# Design review: a minibinder against O-succinylbenzoate synthase

The target is O-succinylbenzoate synthase from Bacillales, possibly a single domain of it.

Target sequence: MLTNCSNHLQIFTEQTPFLSVSRIELFVIPALAVDATGHRVCLRLTSNQGIGWSELFASDTEDTIDLDRWSDLLQSFIGSVPLAPLDHFQYDKTDQDGRIIELFATAAQHILANSADSSTYKTNLEESVLRQRSVSYVSLD

The site combines a hydrophobic helical surface, a cluster of charged side chains, and a short strand running into a long loop. The binder has 63 residues and meets it mainly through three strands.

Starting binder sequence: HSKSKKDYKYKYRPIWYYIIALDENGNRRIYYILDIIRTYTDDDGVEQVETITFIVGSELISQ

Folding the sequences together gives this model.
Amino acid sequence: MLTNCSNHLQIFTEQTPFLSVSRIELFVIPALAVDATGHRVCLRLTSNQGIGWSELFASDTEDTIDLDRWSDLLQSFIGSVPLAPLDHFQYDKTDQDGRIIELFATAAQHILANSADSSTYKTNLEESVLRQRSVSYVSLD
Amino acid sequence: HSKSKKDYKYKYRPIWYYIIALDENGNRRIYYILDIIRTYTDDDGVEQVETITFIVGSELISQ
Repeated sequence: MLTNCSNHLQIFTEQTPFLSVSRIELFVIPALAVDATGHRVCLRLTSNQGIGWSELFASDTEDTIDLDRWSDLLQSFIGSVPLAPLDHFQYDKTDQDGRIIELFATAAQHILANSADSSTYKTNLEESVLRQRSVSYVSLD
Repeated sequence: HSKSKKDYKYKYRPIWYYIIALDENGNRRIYYILDIIRTYTDDDGVEQVETITFIVGSELISQ
């Protein structure tokens, strides 16, 4: 019969990618989607392996933006964070903290996918516009 | 406030670890896990602890 190998604690592998996260920023920007008003929430992740970006859309009618709660959660990721190669990220979509964990994980994957050339993303051209357009901004270190 | 719960102040503690298990095809995989432990004090002053578990990735382990 199949057995779970959960007792193999020795395989904290040096090949497991990880980041030293020094800064996490959130930019909250008014935005329109097709037939919906809301906000873009952009996350910039600063690490020893580079800068990563991710974003989500928060509809005014269906979503809540709770920056204090999101900041408290994201603060726990400042420091050493081991990351796996991600093809997909699975979480309970009914859990309100899951969206923020996905946002963080997506930015971390962006770093790993583009460690050689982060300049190929258009976010560099939008940085000053993002900061200027933000109605709320959070920086965690 | 229309339909919400109490606005509790949560404290968060992430725990990163991995497990090795068989996938649906019988191949060994390493699964990378994030547990988020979150705690708050309810209206009765009782500490409540919740754990949310995420699979954040996996890799096939060659045999």

At the outset, binder strands 1 and 2 cover target Leu73, Phe77 and Ile101 and reach the charged Arg69, Asp72, Asp95 and Asp97. Strand 3 lies along the target loop at Phe89 to Tyr91.

All structures and binding outcomes here are computed predictions, with no experiment behind them. Each design makes one change to the incumbent, the best design so far.

## 1. p.Tyr12Trp

Binder Tyr12, on strand 1, hydrogen-bonds to target Arg69 and Asp97 and rests against Asp72, Leu73 and Asp97. With tryptophan here, predicted affinity is flagged down, and the starting design remains the incumbent.

The variant cannot be placed reliably on the target. The larger indole probably fits poorly, and it lacks tyrosine's hydrogen-bonding hydroxyl.

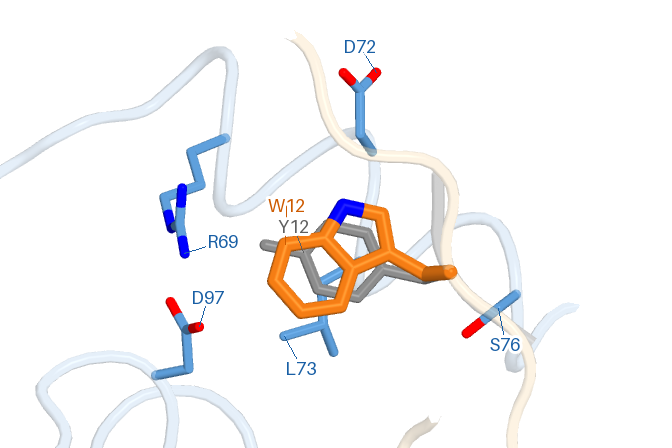
Binder p.Tyr12Trp, with the old side chain in gray, the new one in orange, and target Arg69, Asp72, Leu73, Ser76 and Asp97 in blue. The close-ups each come from a single predicted structure, whose polar contacts are dashed; the text follows the consensus of the predictions, so the two can differ.

## 2. p.Ile30Arg

Binder Ile30, on strand 2, has no consistent contact with the target. Arginine in its place is a probable improvement in modelled binding, and the change is carried forward.

Arg30 finds no lasting partner either, but the binder shifts and its Gly57 gains a backbone hydrogen bond with target His88. Any benefit appears to be indirect.

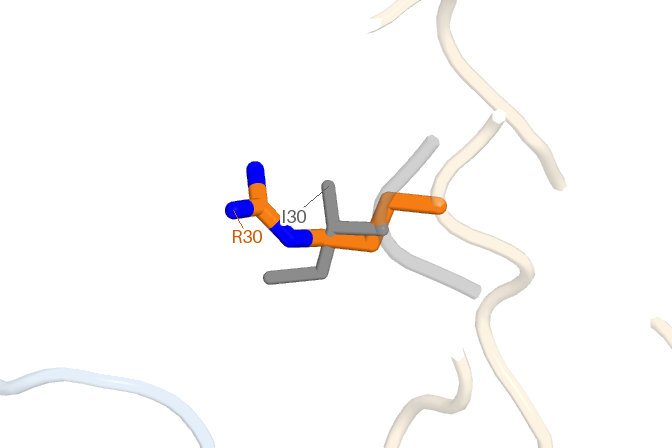
Binder p.Ile30Arg, with no target residue near enough to draw.

## 3. p.Val56Met

Binder Val56, on strand 3, sits against target Leu86 and Phe89. Relative to the incumbent, methionine is predicted to favor complex formation, and this design takes over.

Met56 keeps both contacts and also reaches target Ile101, while binder Ile36 loses touch with target Phe77. The longer, flexible side chain plausibly fills more of the hydrophobic space between loop and helix.

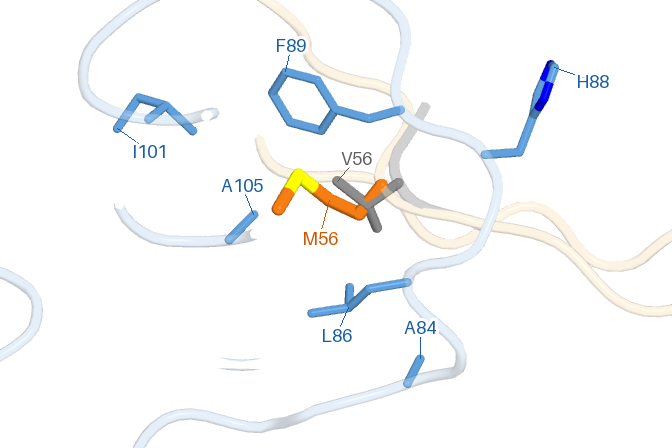
Binder p.Val56Met among target Leu86, Phe89, Ile101 and Ala105.

## 4. p.Tyr32Phe

Binder Tyr32, on strand 2, contacts target Phe12, Ala84 and Pro85. Removing its hydroxyl leaves predicted affinity about flat, so tyrosine stays.

The new ring still meets target Phe12 and Ala84, though not Pro85. Neither the hydroxyl nor that proline contact seems to contribute much.

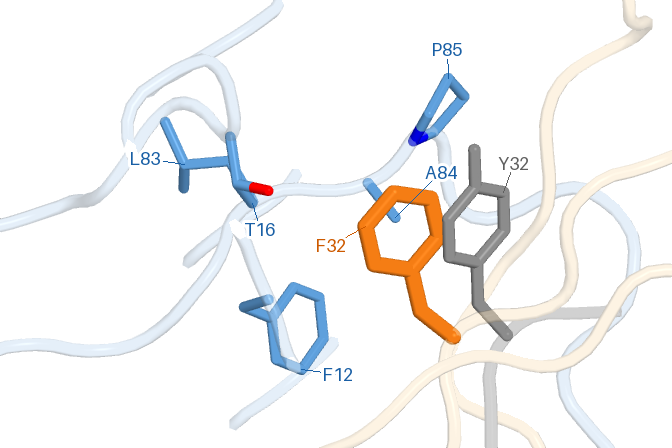
Binder p.Tyr32Phe beside target Phe12, Thr16, Ala84 and Pro85.

## 5. p.Ala21Lys

Binder Ala21, on strand 1, does not steadily engage the target. The change to lysine is a probable wash for computed binding, and the incumbent stands.

Lys21 is equally unengaged, which likely explains why its added length and charge matter little.

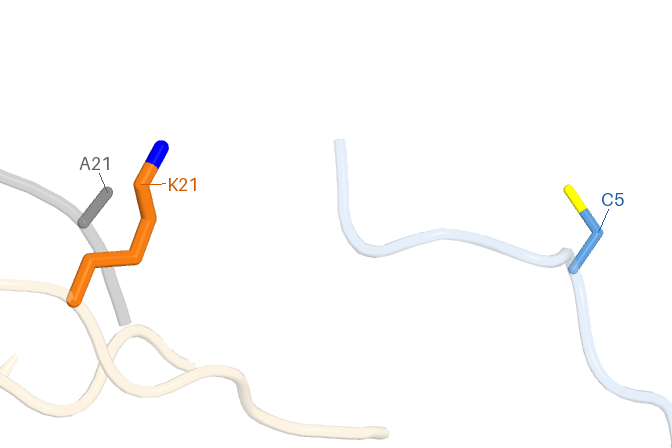
Binder p.Ala21Lys with target Cys5.

## 6. p.Ile36Leu

Binder Ile36, on strand 2, touches the target's helical residues Leu73 and Ile101. Compared with the incumbent, leucine seems to favor the modelled complex and is adopted.

Leu36 itself retains only target Leu73. Elsewhere, binder Leu34 picks up target Ile101 and binder Ser58 hydrogen-bonds to target Asp87, while binder Phe54 loses target Phe89. Moving the side-chain branch outward may let neighboring residues settle better.

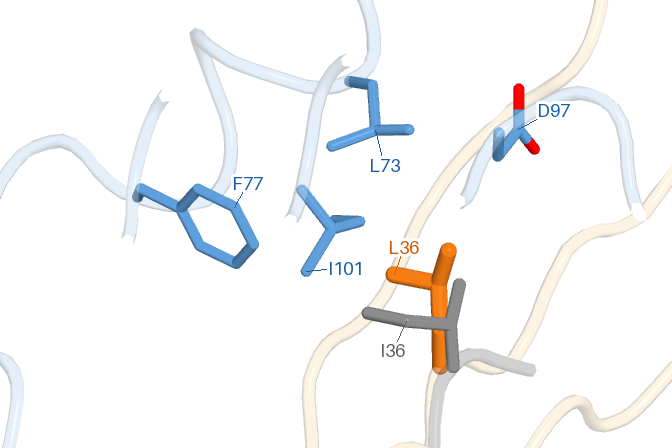
Binder p.Ile36Leu with target Leu73, Phe77, Asp97 and Ile101.

## 7. p.Ser62Pro

Binder Ser62 lies in the C-terminal loop, without a regular target partner. The predicted affinity for proline reads essentially flat, and serine is retained.

Pro62 gains no stable contact, so stiffening this tail seems to have little bearing on the interface.

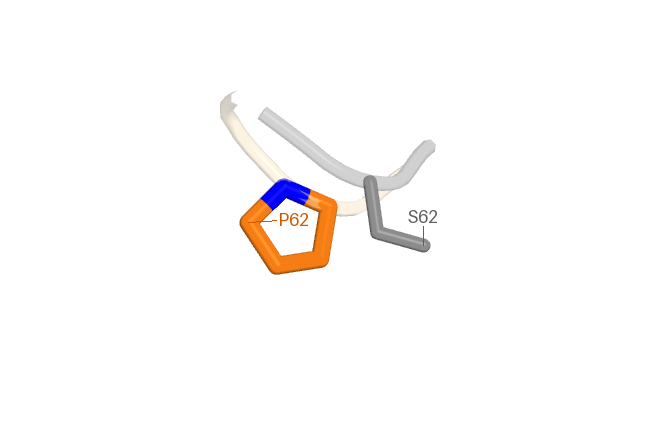
Binder p.Ser62Pro, with no target residue within drawing distance.

## 8. p.Arg38Trp

Binder Arg38, on strand 2, forms salt bridges with target Asp95 and Asp97, although it sits near the like-charged Arg69. Tryptophan is a probable impairment to predicted binding and is not kept.

Trp38 holds no steady contact, and the binder moves. Its Lys9, Tyr10 and Tyr12 lose, respectively, the salt bridge to target Asp72, packing against Arg69 and the hydrogen bond to Asp97. Binder Lys11 takes over target Asp72 but comes close to the positive Arg69. The original pairing with the aspartates apparently outweighs the nearby repulsion and helps position this edge.

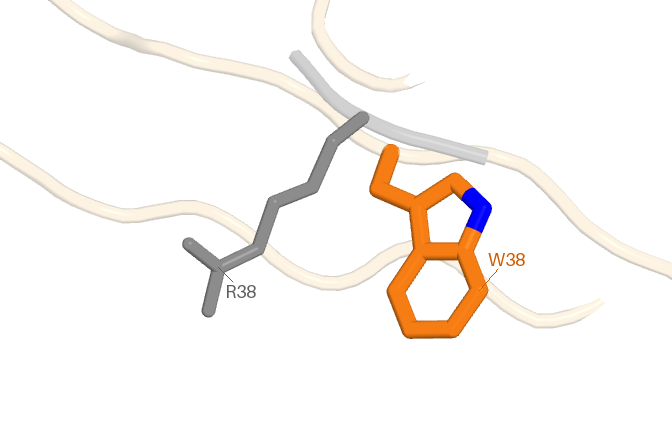
Binder p.Arg38Trp, with the old binder laid onto the new pose and no target residue close enough to show.

## 9. p.Trp16Leu

Binder Trp16, on strand 1, lies across target Phe77, Val81 and Pro82. Relative to the incumbent, leucine is predicted to strongly disfavor complex formation, so tryptophan stays.

No dependable binding geometry emerges. Hydrophobicity alone seems insufficient here, probably because leucine cannot cover the patch as the broad indole does.

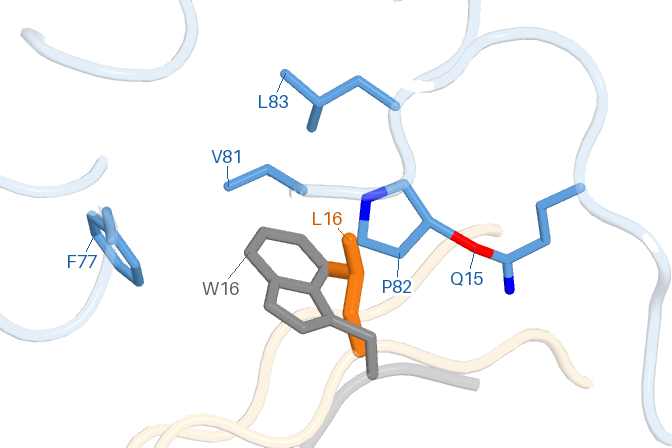
Binder p.Trp16Leu laid onto the earlier design's pose, with target Gln15, Phe77, Val81, Pro82 and Leu83.

## 10. p.Arg29Asp

Binder Arg29, on strand 2, makes a salt bridge with target Asp87. Reversing the charge leaves computed affinity roughly level, and the incumbent is unchanged.

Asp29 has no lasting partner. Binder Ser58 loses hydrogen bonds to target Asp87 and His88, and binder Ile55 leaves His88, while binder Phe54 regains target Phe89. Either these polar contacts are worth little or the recovered packing offsets them.

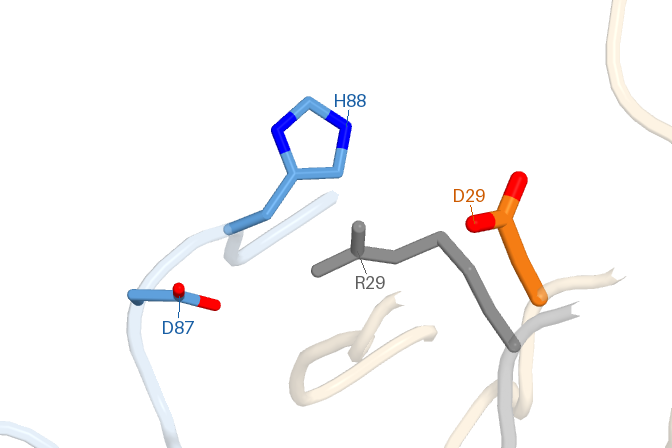
Binder p.Arg29Asp near target Asp87 and His88.

## 11. p.Phe54Val

Binder Phe54, on strand 3, presses against target Tyr91, Gly98 and Ile101. Valine is a probable improvement in predicted binding, and this design becomes the incumbent.

Val54 contacts target Phe89, Tyr91 and Ile101. Binder Glu24 gains a hydrogen bond to target His88, and binder Tyr32 and Leu36 reach target Thr16 and Ile101, respectively. In exchange, binder Pro14 leaves target Phe77, binder Met56 leaves target Phe89, and binder Ser58 loses a hydrogen bond to target Asp87. A compact, β-branched residue suits a strand and may seat the sheet more comfortably.

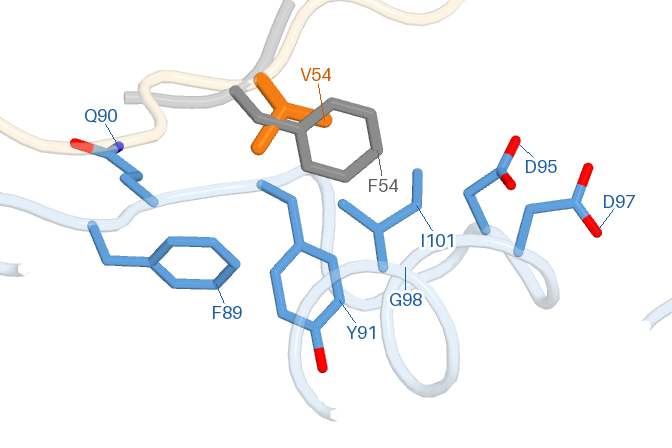
Binder p.Phe54Val among target Phe89, Tyr91, Gly98 and Ile101.

## 12. p.Ile55Val

Binder Ile55, on strand 3, touches target His88 and Gln90 and shares a backbone hydrogen bond with Gln90. Against the incumbent, valine seems to leave modelled complex formation largely unaffected, and isoleucine remains.

Val55 gives up the packing but keeps the hydrogen bond, suggesting that the backbone matters more than the side chain here.

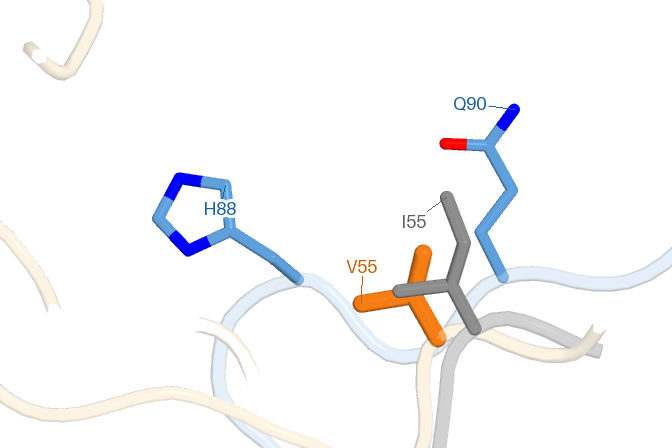
Binder p.Ile55Val alongside target His88 and Gln90.

## 13. p.Tyr10Glu

Binder Tyr10, in the loop before strand 1, leans on target Arg69. With glutamate, predicted affinity is flagged sharply down, and the change is dropped.

Glu10 makes no consistent contact, and the binder repositions. Its Lys9 loses target Asp72 and its Tyr12 loses target Asp97, while binder Trp16, Tyr17 and Tyr18 pick up target Pro85, Ile11 and Gln10, respectively. Glutamate could in principle pair with arginine, but it removes the ring's packing surface and may be repelled by the site's aspartates.

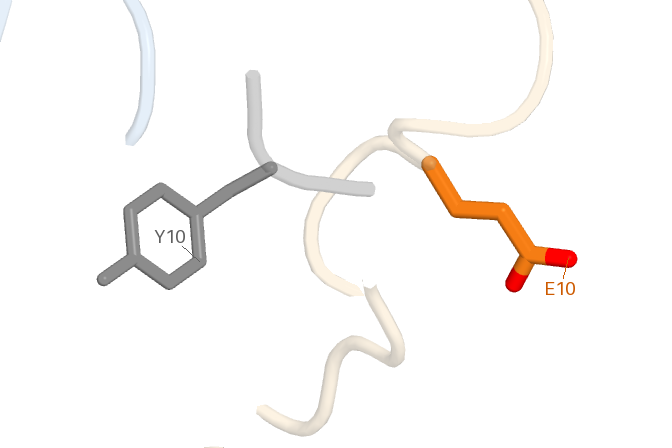
Binder p.Tyr10Glu, with the old binder superimposed on the new pose and no target residue near enough to draw.

## 14. p.Ser62Pro

This change recurs on an incumbent that now carries Val54, where binder Ser62 still lacks a steady target contact. Proline is a probable wash for predicted binding and is not carried forward.

Pro62 again forms no persistent interaction, consistent with a peripheral role for this position.

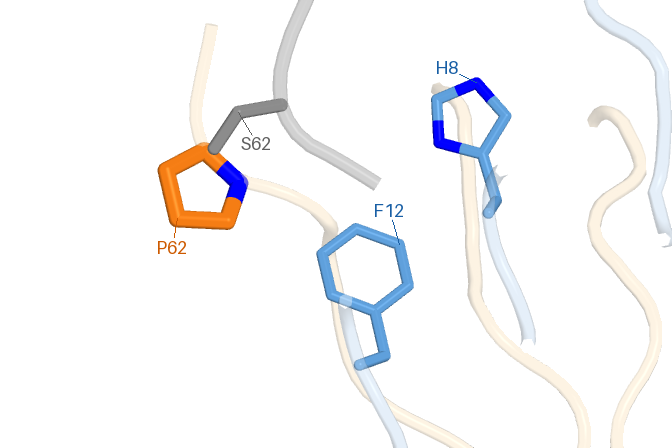
Binder p.Ser62Pro with target His8 and Phe12.

## 15. p.Tyr12Asn

Binder Tyr12 still hydrogen-bonds to target Arg69 and Asp97 and packs against Asp72, Leu73 and Asp97. Relative to the incumbent, asparagine is expected to heavily disfavor complex formation, so tyrosine is kept.

Asn12 only grazes target Ser76. Binder Tyr10 takes up contacts with target Leu73 and Asp97, but binder Lys9 and Ile52 lose target Asp72 and Asp95, respectively. Together with p.Tyr12Trp, this suggests that the position needs tyrosine's particular combination of ring size, reach and hydroxyl.

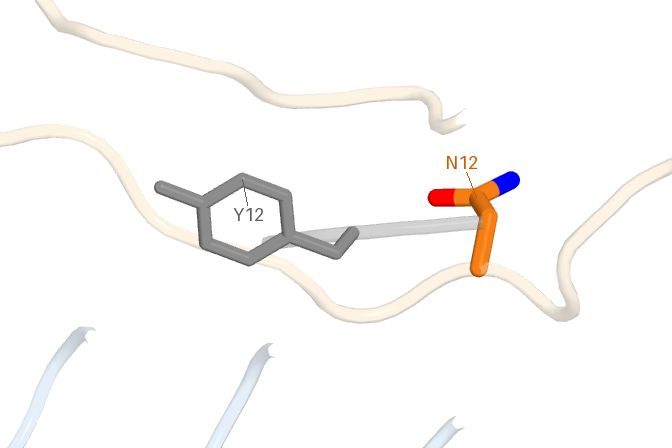
Binder p.Tyr12Asn, with the old binder laid onto the new pose and no target residue within drawing distance.

## 16. p.Trp16Glu

Binder Trp16 continues to cover target Phe77, Val81 and Pro82. For glutamate, computed affinity is down by a large margin, and the incumbent holds.

Glu16 keeps only target Pro82. Scattered contacts form elsewhere, but binder Glu24 and Ser58 lose hydrogen bonds to target His88 and Asp87, respectively, and binder Met56 loses target Ile101. As with leucine, the missing indole surface is the likely cause, here with a charge placed against a nonpolar patch.

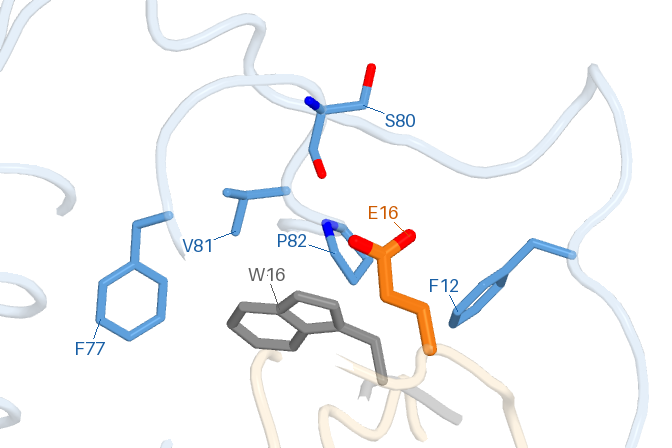
Binder p.Trp16Glu with target Phe12, Phe77, Ser80, Val81 and Pro82.

## The best design

Design 11 is best overall, carrying p.Ile30Arg, p.Ile36Leu, p.Phe54Val and p.Val56Met. Its predicted binding ranks far above that of the starting design, and its interface is modelled with confidence.

Final binder sequence: HSKSKKDYKYKYRPIWYYIIALDENGNRRRYYILDLIRTYTDDDGVEQVETITVIMGSELISQ

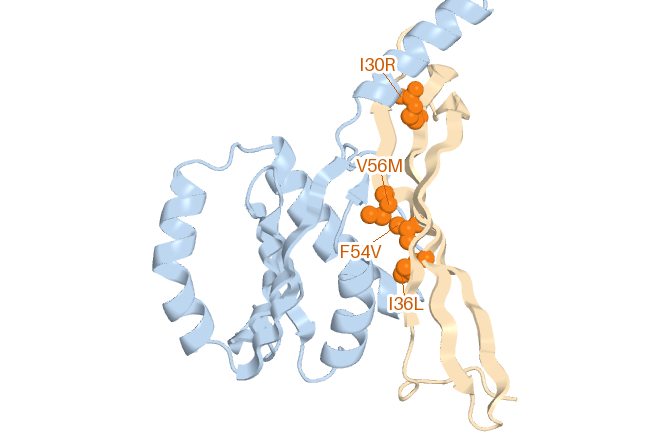
The whole final complex, with the target in pale blue, the binder in pale orange, and side chains that differ from the start as orange spheres.

## What this target wants from a binder

The predictions favor three aromatic anchors on the binder: Tyr10 against target Arg69, Tyr12 linking target Arg69 and Asp97, and Trp16 over target Phe77, Val81 and Pro82. They also favor arginine at binder position 38, paired with target Asp95 and Asp97.

Around target Leu73, Phe89, Tyr91 and Ile101, the preference is for nonpolar side chains whose shape seems to count for more than their bulk: binder Leu36, Val54 and Met56. The favored designs keep backbone hydrogen bonds between strand 3 and the target loop, notably from binder position 55 to target Gln90. Binder Arg30 is also preferred, though no direct contact explains why. The changes tried at binder positions 21, 29, 32, 55 and 62 make little predicted difference.

The predictions argue against glutamate at binder position 10 or 16, a smaller hydrophobe in place of Trp16, a bulkier ring or short polar side chain in place of Tyr12, and trading the salt bridges of Arg38 for aromatic bulk.